# Tuning a minibinder against an Olsenella PIN domain protein

The binder covered a mostly helical face of a PIN domain-containing protein from Olsenella, where alanines, leucines and aromatic rings lay among polar and charged side chains.

Target sequence: MQRPSRLLLDTNVWINNYLGSRPGHDAARDFITFALERELELYFSISSAADIFYLLKTEFKICSRRADGGLTESAALAATNAAWACVRNMRQLAMPVGLDASDCWYADKLQVVHPDFEDDLIMAAAQRIHASYLVTEDKALIQNAVVPCASPDRLLSLLQALEA

Starting binder, 84 residues: SEAKELGKKVAKKIKDLEQIVKDELVDAISSLLKSFVKNDDDDDDDDDDDDDDDKSSDKREARILIYELLLTLLDQKEIIHRRQ

Folding the sequences together gives this model.
């Protein structure tokens, strides 16, 4: 297998990288770190960015509420600023894939293969940029994808084997 | 404890990278962490409320989450910086 060069990570892989409480955290962190060290091109879809921000902000607020027994205005601001910082960090690590009008049309066609609109938008983005892999923990997406698709752990193992 | 060891790792990493990575992103995440630590100092009273049984565990888990976030960010920023 030729060394993959363009890697589109789905919404949940990015979230897993930032949240150590998620089961997929170690796999996402290790994959992203490996890709950065090898100067592989990481991508995120703009269709993911809002979801990433909102989920991180919500998790940081829940974290503060549980730790404090309530959520002060200053803690809520800190949680929001932390979510902004994570998204800024993602933009430093990876290139955005913008939305295109063809993505919605293609998602309609992909519905037959994989009935999840958000995943279909991400598949369309991966195909349009000719991604070497779409990276996801979603087993149904891995099975159904019309582009090369693997989990972070699986793809990391493949890449490490190629370097042996 | 795990939280204390992670806190030591974060402090060491920030010190090691002080000349390389100094930005508002790390400051924003650190501000969130400070909100937990400050309340921890005030909360040794304990209490009246049965729901409070898990508060020290929740505070520890919150600190661990933020420490792990900082370590992840700092490691990844170090790699990006070295590529410059």
């Amino acid at each position: 297998m030729q060394r993959p060069s363009r890697l589109l990570l789905d919404t949940n892989v990015w979230i897993n990288n930032y949240l150590g409480s998620r089961p997929g955290h170690d796999a996402a962190r290790d994959f992203i770190t490996f890709a950065l060290e090898r100067e592989l091109e990481l991508y995120f879809s703009i269709s993911s960015a809002a979801d990433i921000f909102y989920l991180l902000k919500t998790e940081f607020k829940i974290c503060s509420r549980r730790a404090d027994g309530g959520l002060t205005e200053s803690a809520a601001l800190a949680a929001t600023n932390a979510a902004w910082a994570c998204v800024r960090n993602m933009r430093q690590l990876a290139m955005p894939v913008g939305l295109d009008a063809s993505d919605c049309w293609y998602a309609d066609k992909l519905q037959v293969v994989h009935p999840d609109f958000e995943d279909d938008l991400i598949m369309a983005a991966a195909q349009r940029i000719h991604a070497s892999y779409l990276v996801t923990e979603d087993k149904a997406l891995i099975q159904n994808a019309v582009v090369p698709c693997a989990s972070p752990d699986r793809l990391l193992s493949l890449l490490q084997a190629l370097e042996a | 404890s795990e939280a204390k060891e992670l806190g030591k790792k974060v402090a060491k990493k920030i010190k090691d990278l002080e000349q390389i990575v100094k930005d508002e992103l790390v400051d924003a995440i650190s501000s969130l962490l400070k909100s937990f630590v400050k309340n921890d100092d005030d909360d040794d009273d304990d209490d009246d409320d049965d729901d409070d049984d898990d508060k020290s565990s929740d505070k520890r888990e919150a600190r661990i989450l933020i420490y792990e976030l900082l370590l992840t960010l700092l490691d990844q920023k170090e790699i990006i910086h070295r590529r410059q």

All structures and binding outcomes here were computed, and none was measured. Each candidate was made from the parent sequence, the best design at that point. Residues belong to the binder unless assigned to the target.

## Candidate 1

Tyrosine went in place of Phe36, which touched target Cys63 and Ser64, and asparagine in place of Asp58, which paired with target Arg66. Calculations indicated a neutral effect on complex formation, so the parent stayed. Both new residues hydrogen-bonded to target backbone, perhaps offsetting the lost salt bridge.

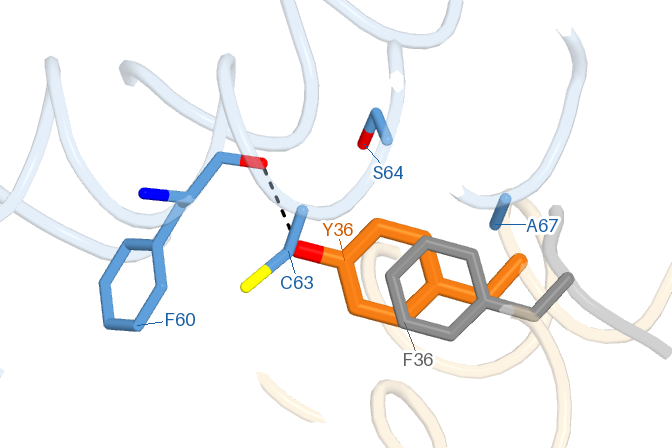
Tyrosine (orange) in place of Phe36 (gray), with target Phe60, Cys63 and Ser64 (blue). These views use one predicted model apiece and draw its polar contacts as dashes; the discussion ignores those that don't recur across predictions.

## Candidate 2

Tyrosine in place of Phe36 returned, with phenylalanine in place of Asn39, which hydrogen-bonded to target Asp68, and leucine in place of Ile66, beside target Phe60. Predicted engagement fell below the parent's. Leu66 kept its contact, but Phe39 could not supply the hydrogen bond, a plausible cost.

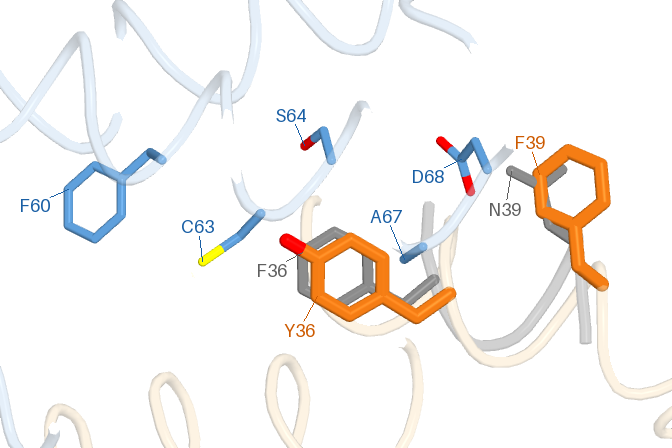
Tyr36 and Phe39 mutations, with target Cys63, Ser64 and Asp68.

## Candidate 3

Isoleucine went in place of Ala28, beside target Asn81; arginine in place of Leu69, against target Tyr18, Phe60 and Cys86; and valine in place of Ile80, beside target Leu93. The modelled hold was far looser. No reliable pose emerged; burying a charge in that hydrophobic patch was my main suspect.

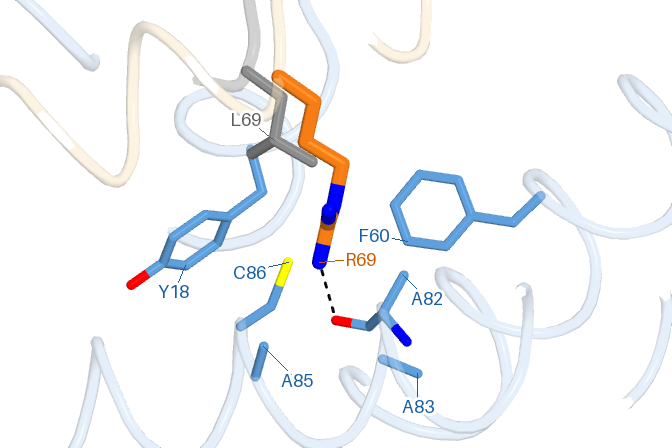
Arginine in place of Leu69, with target Tyr18, Phe60 and Cys86.

## Candidate 4

Methionine replaced Leu25, against target Ala85 and Asn89; isoleucine replaced Leu69 in the hydrophobic patch; and tyrosine replaced Arg83, which bonded to target Leu36's backbone. Calculations indicated that these strongly disfavored complex formation. The binder could not be placed confidently. Possibly position 69 needed leucine's shape, though no mutation was isolated.

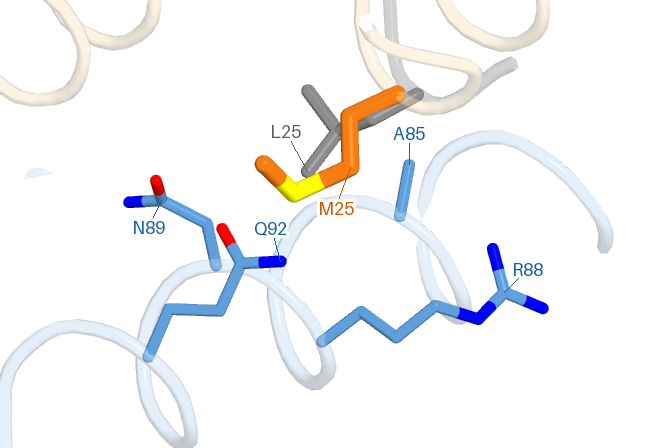
Methionine in place of Leu25, with target Ala85 and Asn89.

## Candidate 5

Glutamate went in place of Ala62, which grazed target Cys63 and Ala67, and lysine in place of Leu65, against the target's Leu19–Ser21 loop and Cys63. Predicted engagement was reduced. Glu62 made closer contact, but Lys65 retained only target Ser21 and approached target Arg66, suggesting lost packing plus charge repulsion.

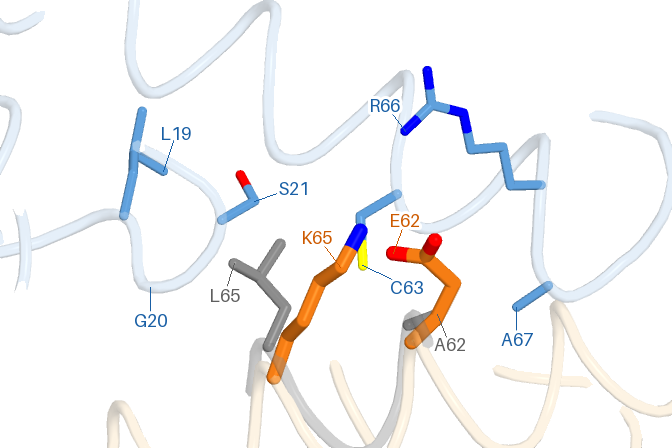
Lys65 and Glu62 mutations, with target Ser21, Cys63 and Arg66.

## Candidate 6

Leucine replaced both Lys55, near target Asp68, and Ile79, against target Thr33, Leu36 and Glu37; tryptophan replaced the backbone-bonding Arg83. The computed hold loosened. Leu79 preserved its contacts, while Leu55 and Trp83 found no steady partner, perhaps leaving greasy groups exposed.

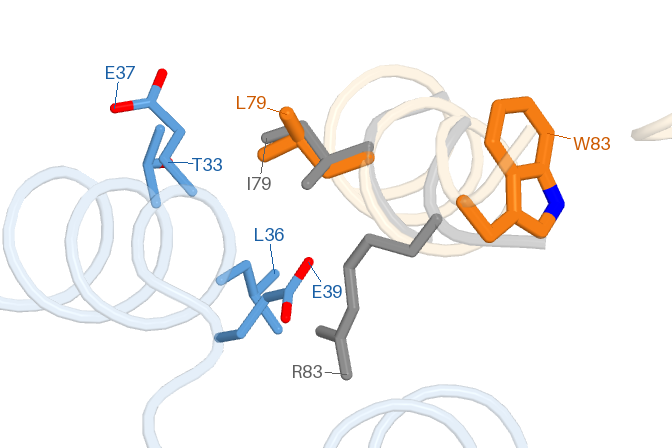
Leu79 and Trp83 mutations, with target Thr33, Leu36 and Glu37.

## Candidate 7

Phenylalanine went in place of Leu32, against target Phe60, Ala78 and Ala79, and lysine in place of Glu68, which grazed target Gly20. Calculations indicated that the pair favored complex formation, and this became the parent sequence. Phe32 additionally reached target Ser64 and Ala82, while Lys68 settled against target Gly20. The small alanines plausibly left room for a ring, though either mutation could have helped.

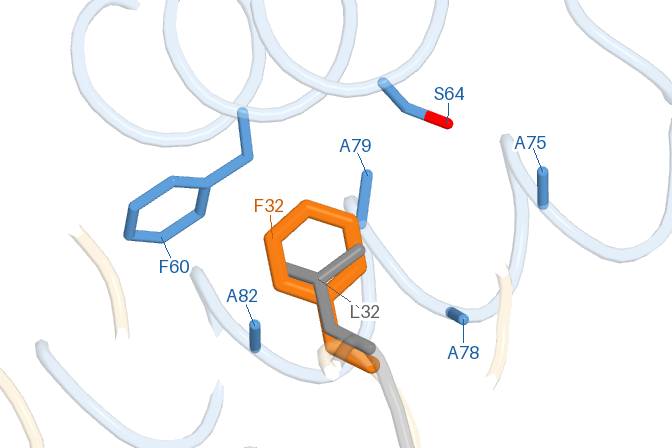
Phenylalanine in place of Leu32, with target Phe60, Ala78 and Ala82.

## Candidate 8

Aspartate went in place of Phe36, now against target Ser64 and Ala67, and leucine in place of Lys68, beside target Gly20. Predicted engagement dropped sharply. Leu68 kept its contact but Asp36 made none, pointing to the lost aromatic packing.

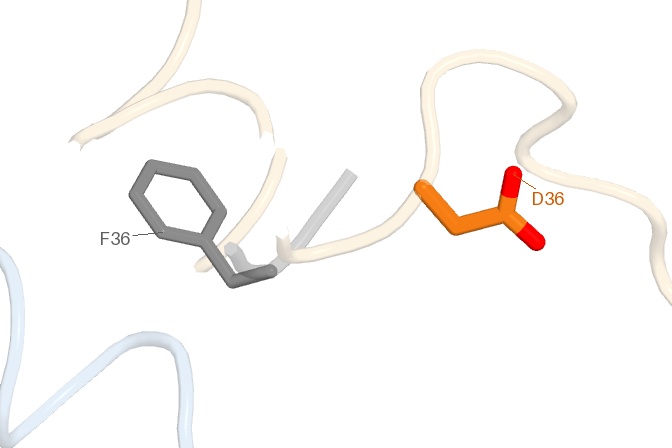
Aspartate in place of Phe36, with the old binder laid onto the new pose.

## Candidate 9

Asparagine replaced Leu25, against target Ala85, Arg88 and Asn89; methionine replaced Leu73, against target Tyr18 and Asn89; and valine replaced Ile79, against target Leu36 and Glu37. The modelled hold tightened, and all three were carried forward. Asn25 hydrogen-bonded to target Arg88 and Gln92, and Glu24 gained a salt bridge to that arginine. This network may have outweighed Met73's lost contact with target Tyr18.

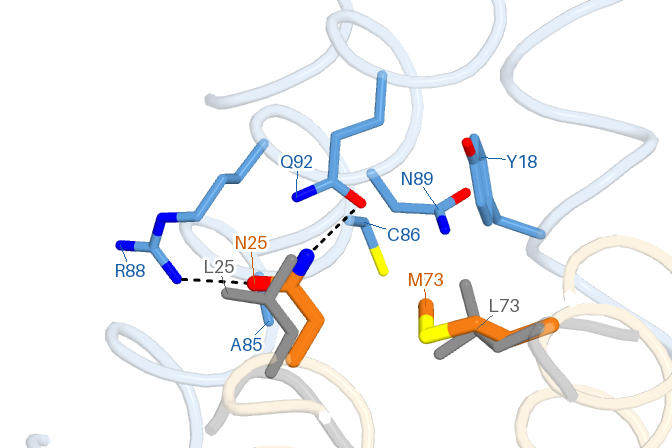
Asn25 and Met73 mutations, with target Tyr18, Arg88, Asn89 and Gln92.

## Candidate 10

Alanine replaced Glu24, the partner of target Arg88; methionine replaced Lys38, which grazed target Asp68; and leucine replaced Arg83, beside target Leu36 and Glu39. Predicted engagement was comparable, and the parent stayed. The salt bridge and hydrogen bonds to target Leu36 and Gln92 disappeared, suggesting that those links contributed little.

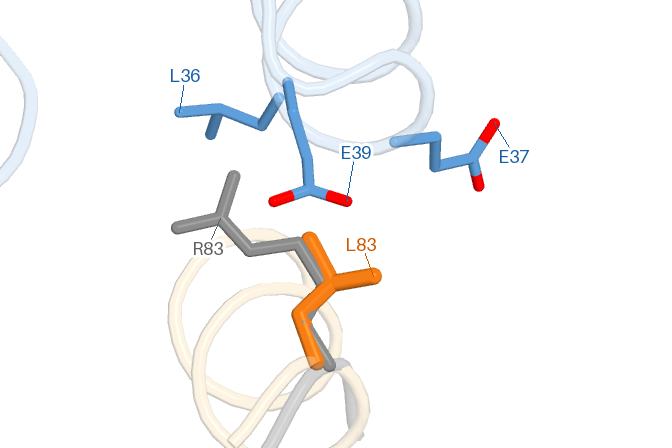
Leucine in place of Arg83, with target Leu36 and Glu39.

## Candidate 11

Isoleucine replaced Phe32, over the target's alanines; glutamine replaced Ser35, which skimmed target Asp68, Ala75 and Ala78; and arginine replaced Leu69 in the hydrophobic patch. The computed hold was far looser. No trustworthy pose remained, again casting suspicion on Arg69 without isolating it.

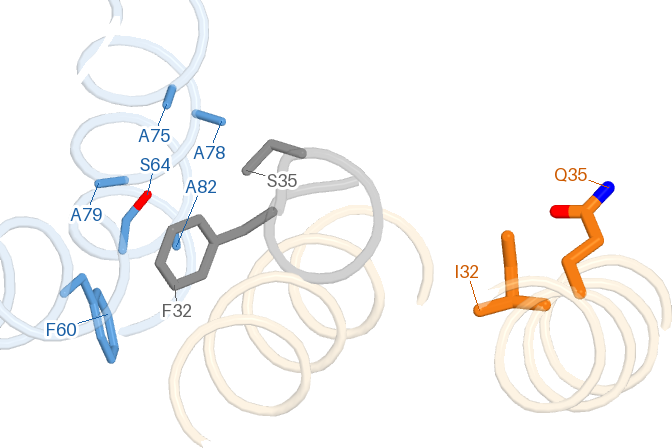
Ile32 and Gln35 mutations laid onto the earlier pose, with target Phe60 and Ala78.

## Candidate 12

Valine went in place of Ile80 and lysine in place of Arg83, both of which contacted target Leu36. Calculations indicated little change in complex formation, so neither was kept. Val80 retained its contact and Lys83 bonded to target Glu37's backbone instead, apparently an even exchange.

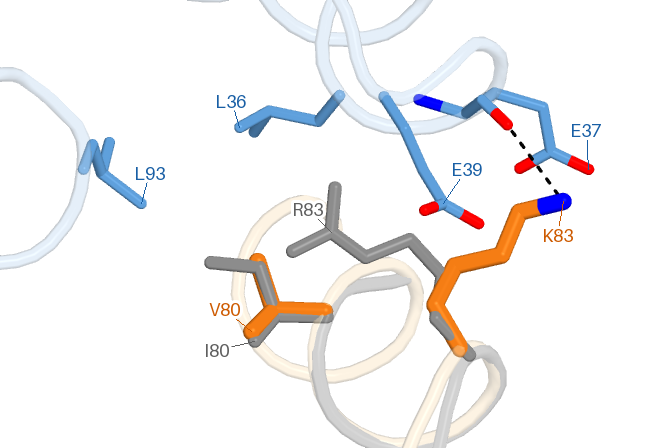
Lys83 and Val80 mutations, with target Leu36, Glu37 and Leu93.

## Candidate 13

Proline replaced Glu24, paired with target Arg88; tryptophan replaced Asn25, bonded to target Arg88 and Gln92; and asparagine replaced Arg83, bonded to target Leu36. Predicted engagement improved, giving a new parent sequence. Trp25 lay against target Ala85 and Asn89 and, along with Asp23, hydrogen-bonded to target Gln92. Asn83 kept the backbone bond. The indole probably helped by combining packing with a polar donor; Pro24, without steady contact, may have shaped the helix's start.

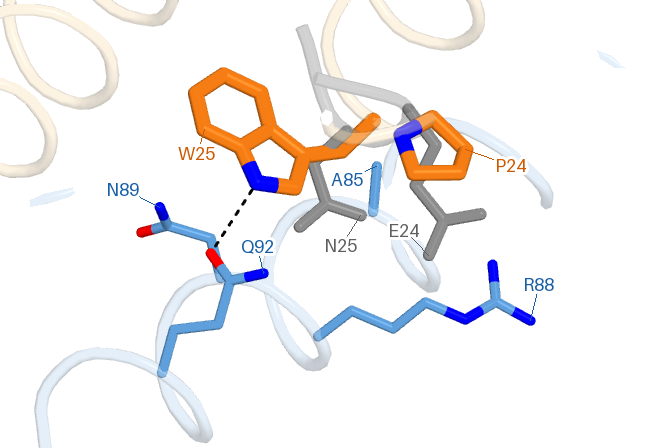
Trp25 and Pro24 mutations, with target Ala85, Asn89 and Gln92.

## Candidate 14

Valine replaced Ile20, which lacked steady contact; asparagine replaced Trp25, against target Ala85 and Asn89; and phenylalanine replaced Ala62, which grazed target Cys63. The modelled hold loosened greatly. Without a dependable pose, I could not separate loss of the indole from crowding by Phe62 or an effect of Val20.

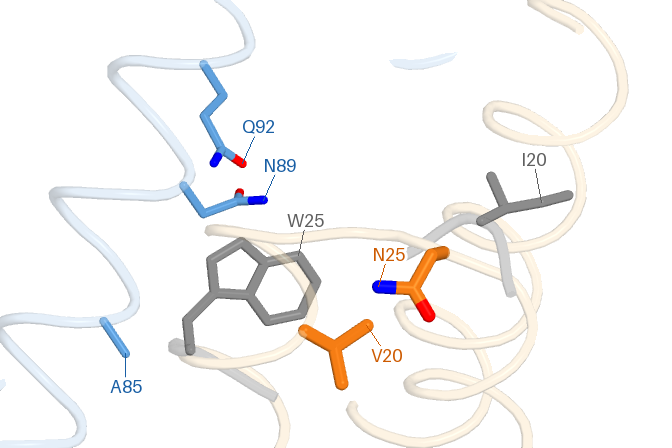
Asn25 and Val20 mutations laid onto the earlier pose, with target Ala85, Asn89 and Gln92.

## Candidate 15

Glutamate replaced Asn39, now without a steady partner; alanine replaced Asp58, against target Arg66; and lysine replaced Asn83, bonded to target Leu36. Calculations indicated a neutral effect, and the parent stayed. Glu39 remained free, Ala58 touched target Arg66 and Ala67, and Lys83 bonded to target Glu37's backbone. These positions seemed tolerant.

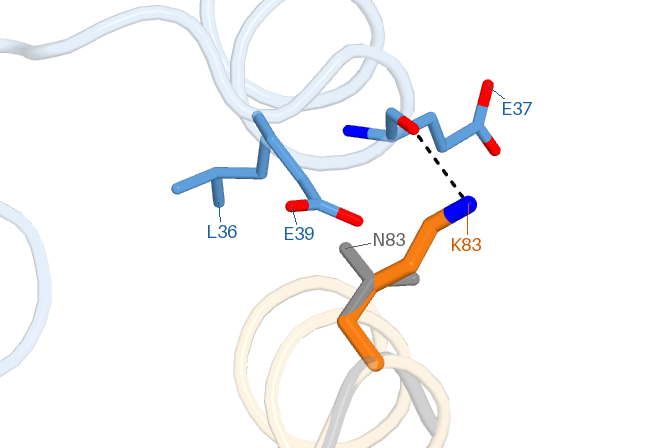
Lysine in place of Asn83, with target Leu36, Glu37 and Glu39.

## Candidate 16

Asparagine replaced Trp25, bonded to target Gln92; threonine replaced Ala28, which skimmed target Asn81 and Ala85; and lysine replaced Asn83, bonded to target Leu36. Predicted engagement was greatly reduced. The binder shifted, and none of the new residues held a contact. Since Asn25 and Lys83 had each been tolerated earlier, I suspected crowding at position 28, or that asparagine served poorly beside Pro24.

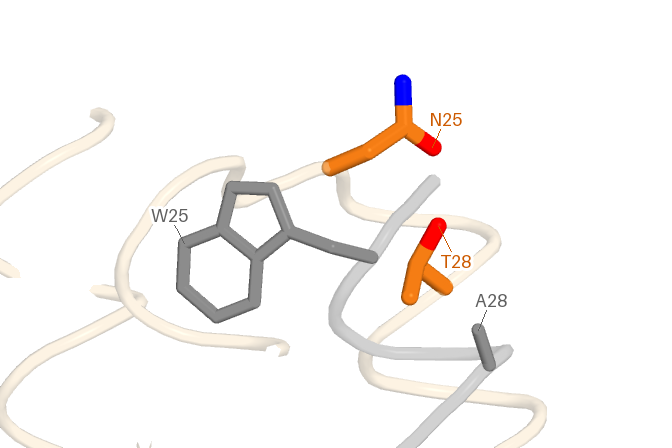
Asn25 and Thr28 mutations, with the old binder laid onto the new pose.

## Candidate 17

Leucine replaced Lys55, against target Asp68; isoleucine replaced Met73, against target Tyr18, Cys86 and Asn89; and lysine replaced His81, which lacked steady contact. The computed hold was looser. Ile73 missed target Cys86, and hydrogen bonds from Asp23 and Gln76 to target Gln92 and Thr33, respectively, vanished. The branched side chain may have fitted less well than flexible methionine.

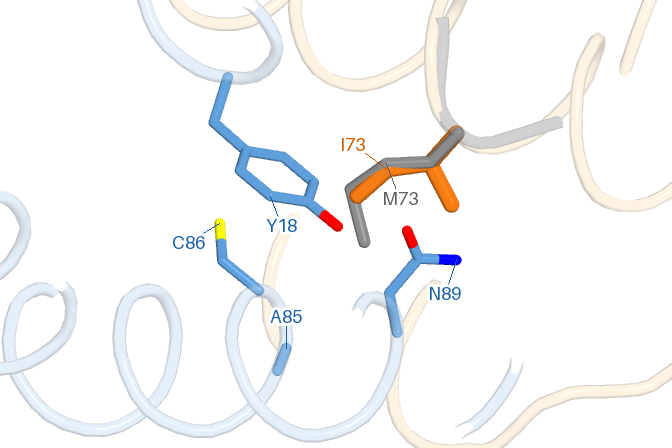
Isoleucine in place of Met73, with target Tyr18, Cys86 and Asn89.

## The final design and what the target wanted

Candidate 13 was the overall best, predicted to bind far better than the start and with a confidently modelled interface. It carried Pro24, Trp25, Phe32, Lys68, Met73, Val79 and Asn83.

Final sequence: SEAKELGKKVAKKIKDLEQIVKDPWVDAISSFLKSFVKNDDDDDDDDDDDDDDDKSSDKREARILIYKLLLTMLDQKEVIHRNQ

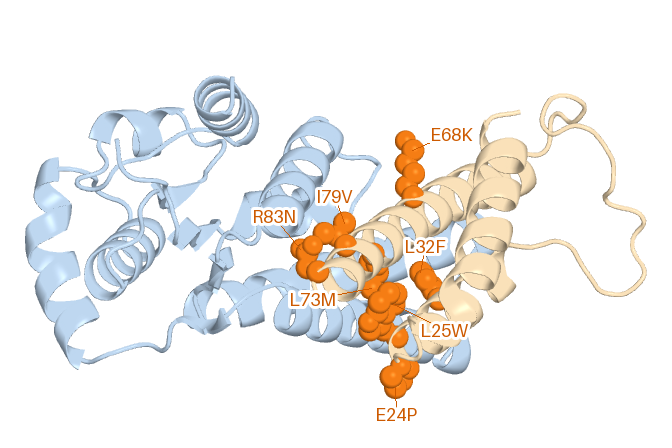
The final complex, with the target pale blue, the binder pale orange and changed side chains as orange spheres.

The predictions favored a hydrophobic center on the binder's second and third helices: Phe32 over target Phe60 and the alanines, Phe36 beside target Ser64, Leu65 on the target's Leu19 loop, and Leu69 and Met73 against target Tyr18 and Cys86. Around it, they favored Trp25 combining packing with a hydrogen bond to target Gln92, while the unmutated Gln76 bonded to target Asn17 and Thr33. Positions 58 and 83 accepted several side chains, and individual salt bridges seemed dispensable.

Because mutations came in groups, each assignment remained an inference. With that caveat, the predictions argued against charge at positions 36, 65 and 69, β-branched residues at 28, 69 and 73, aromatics at 39 and 83, and removing Trp25 once Pro24 was present.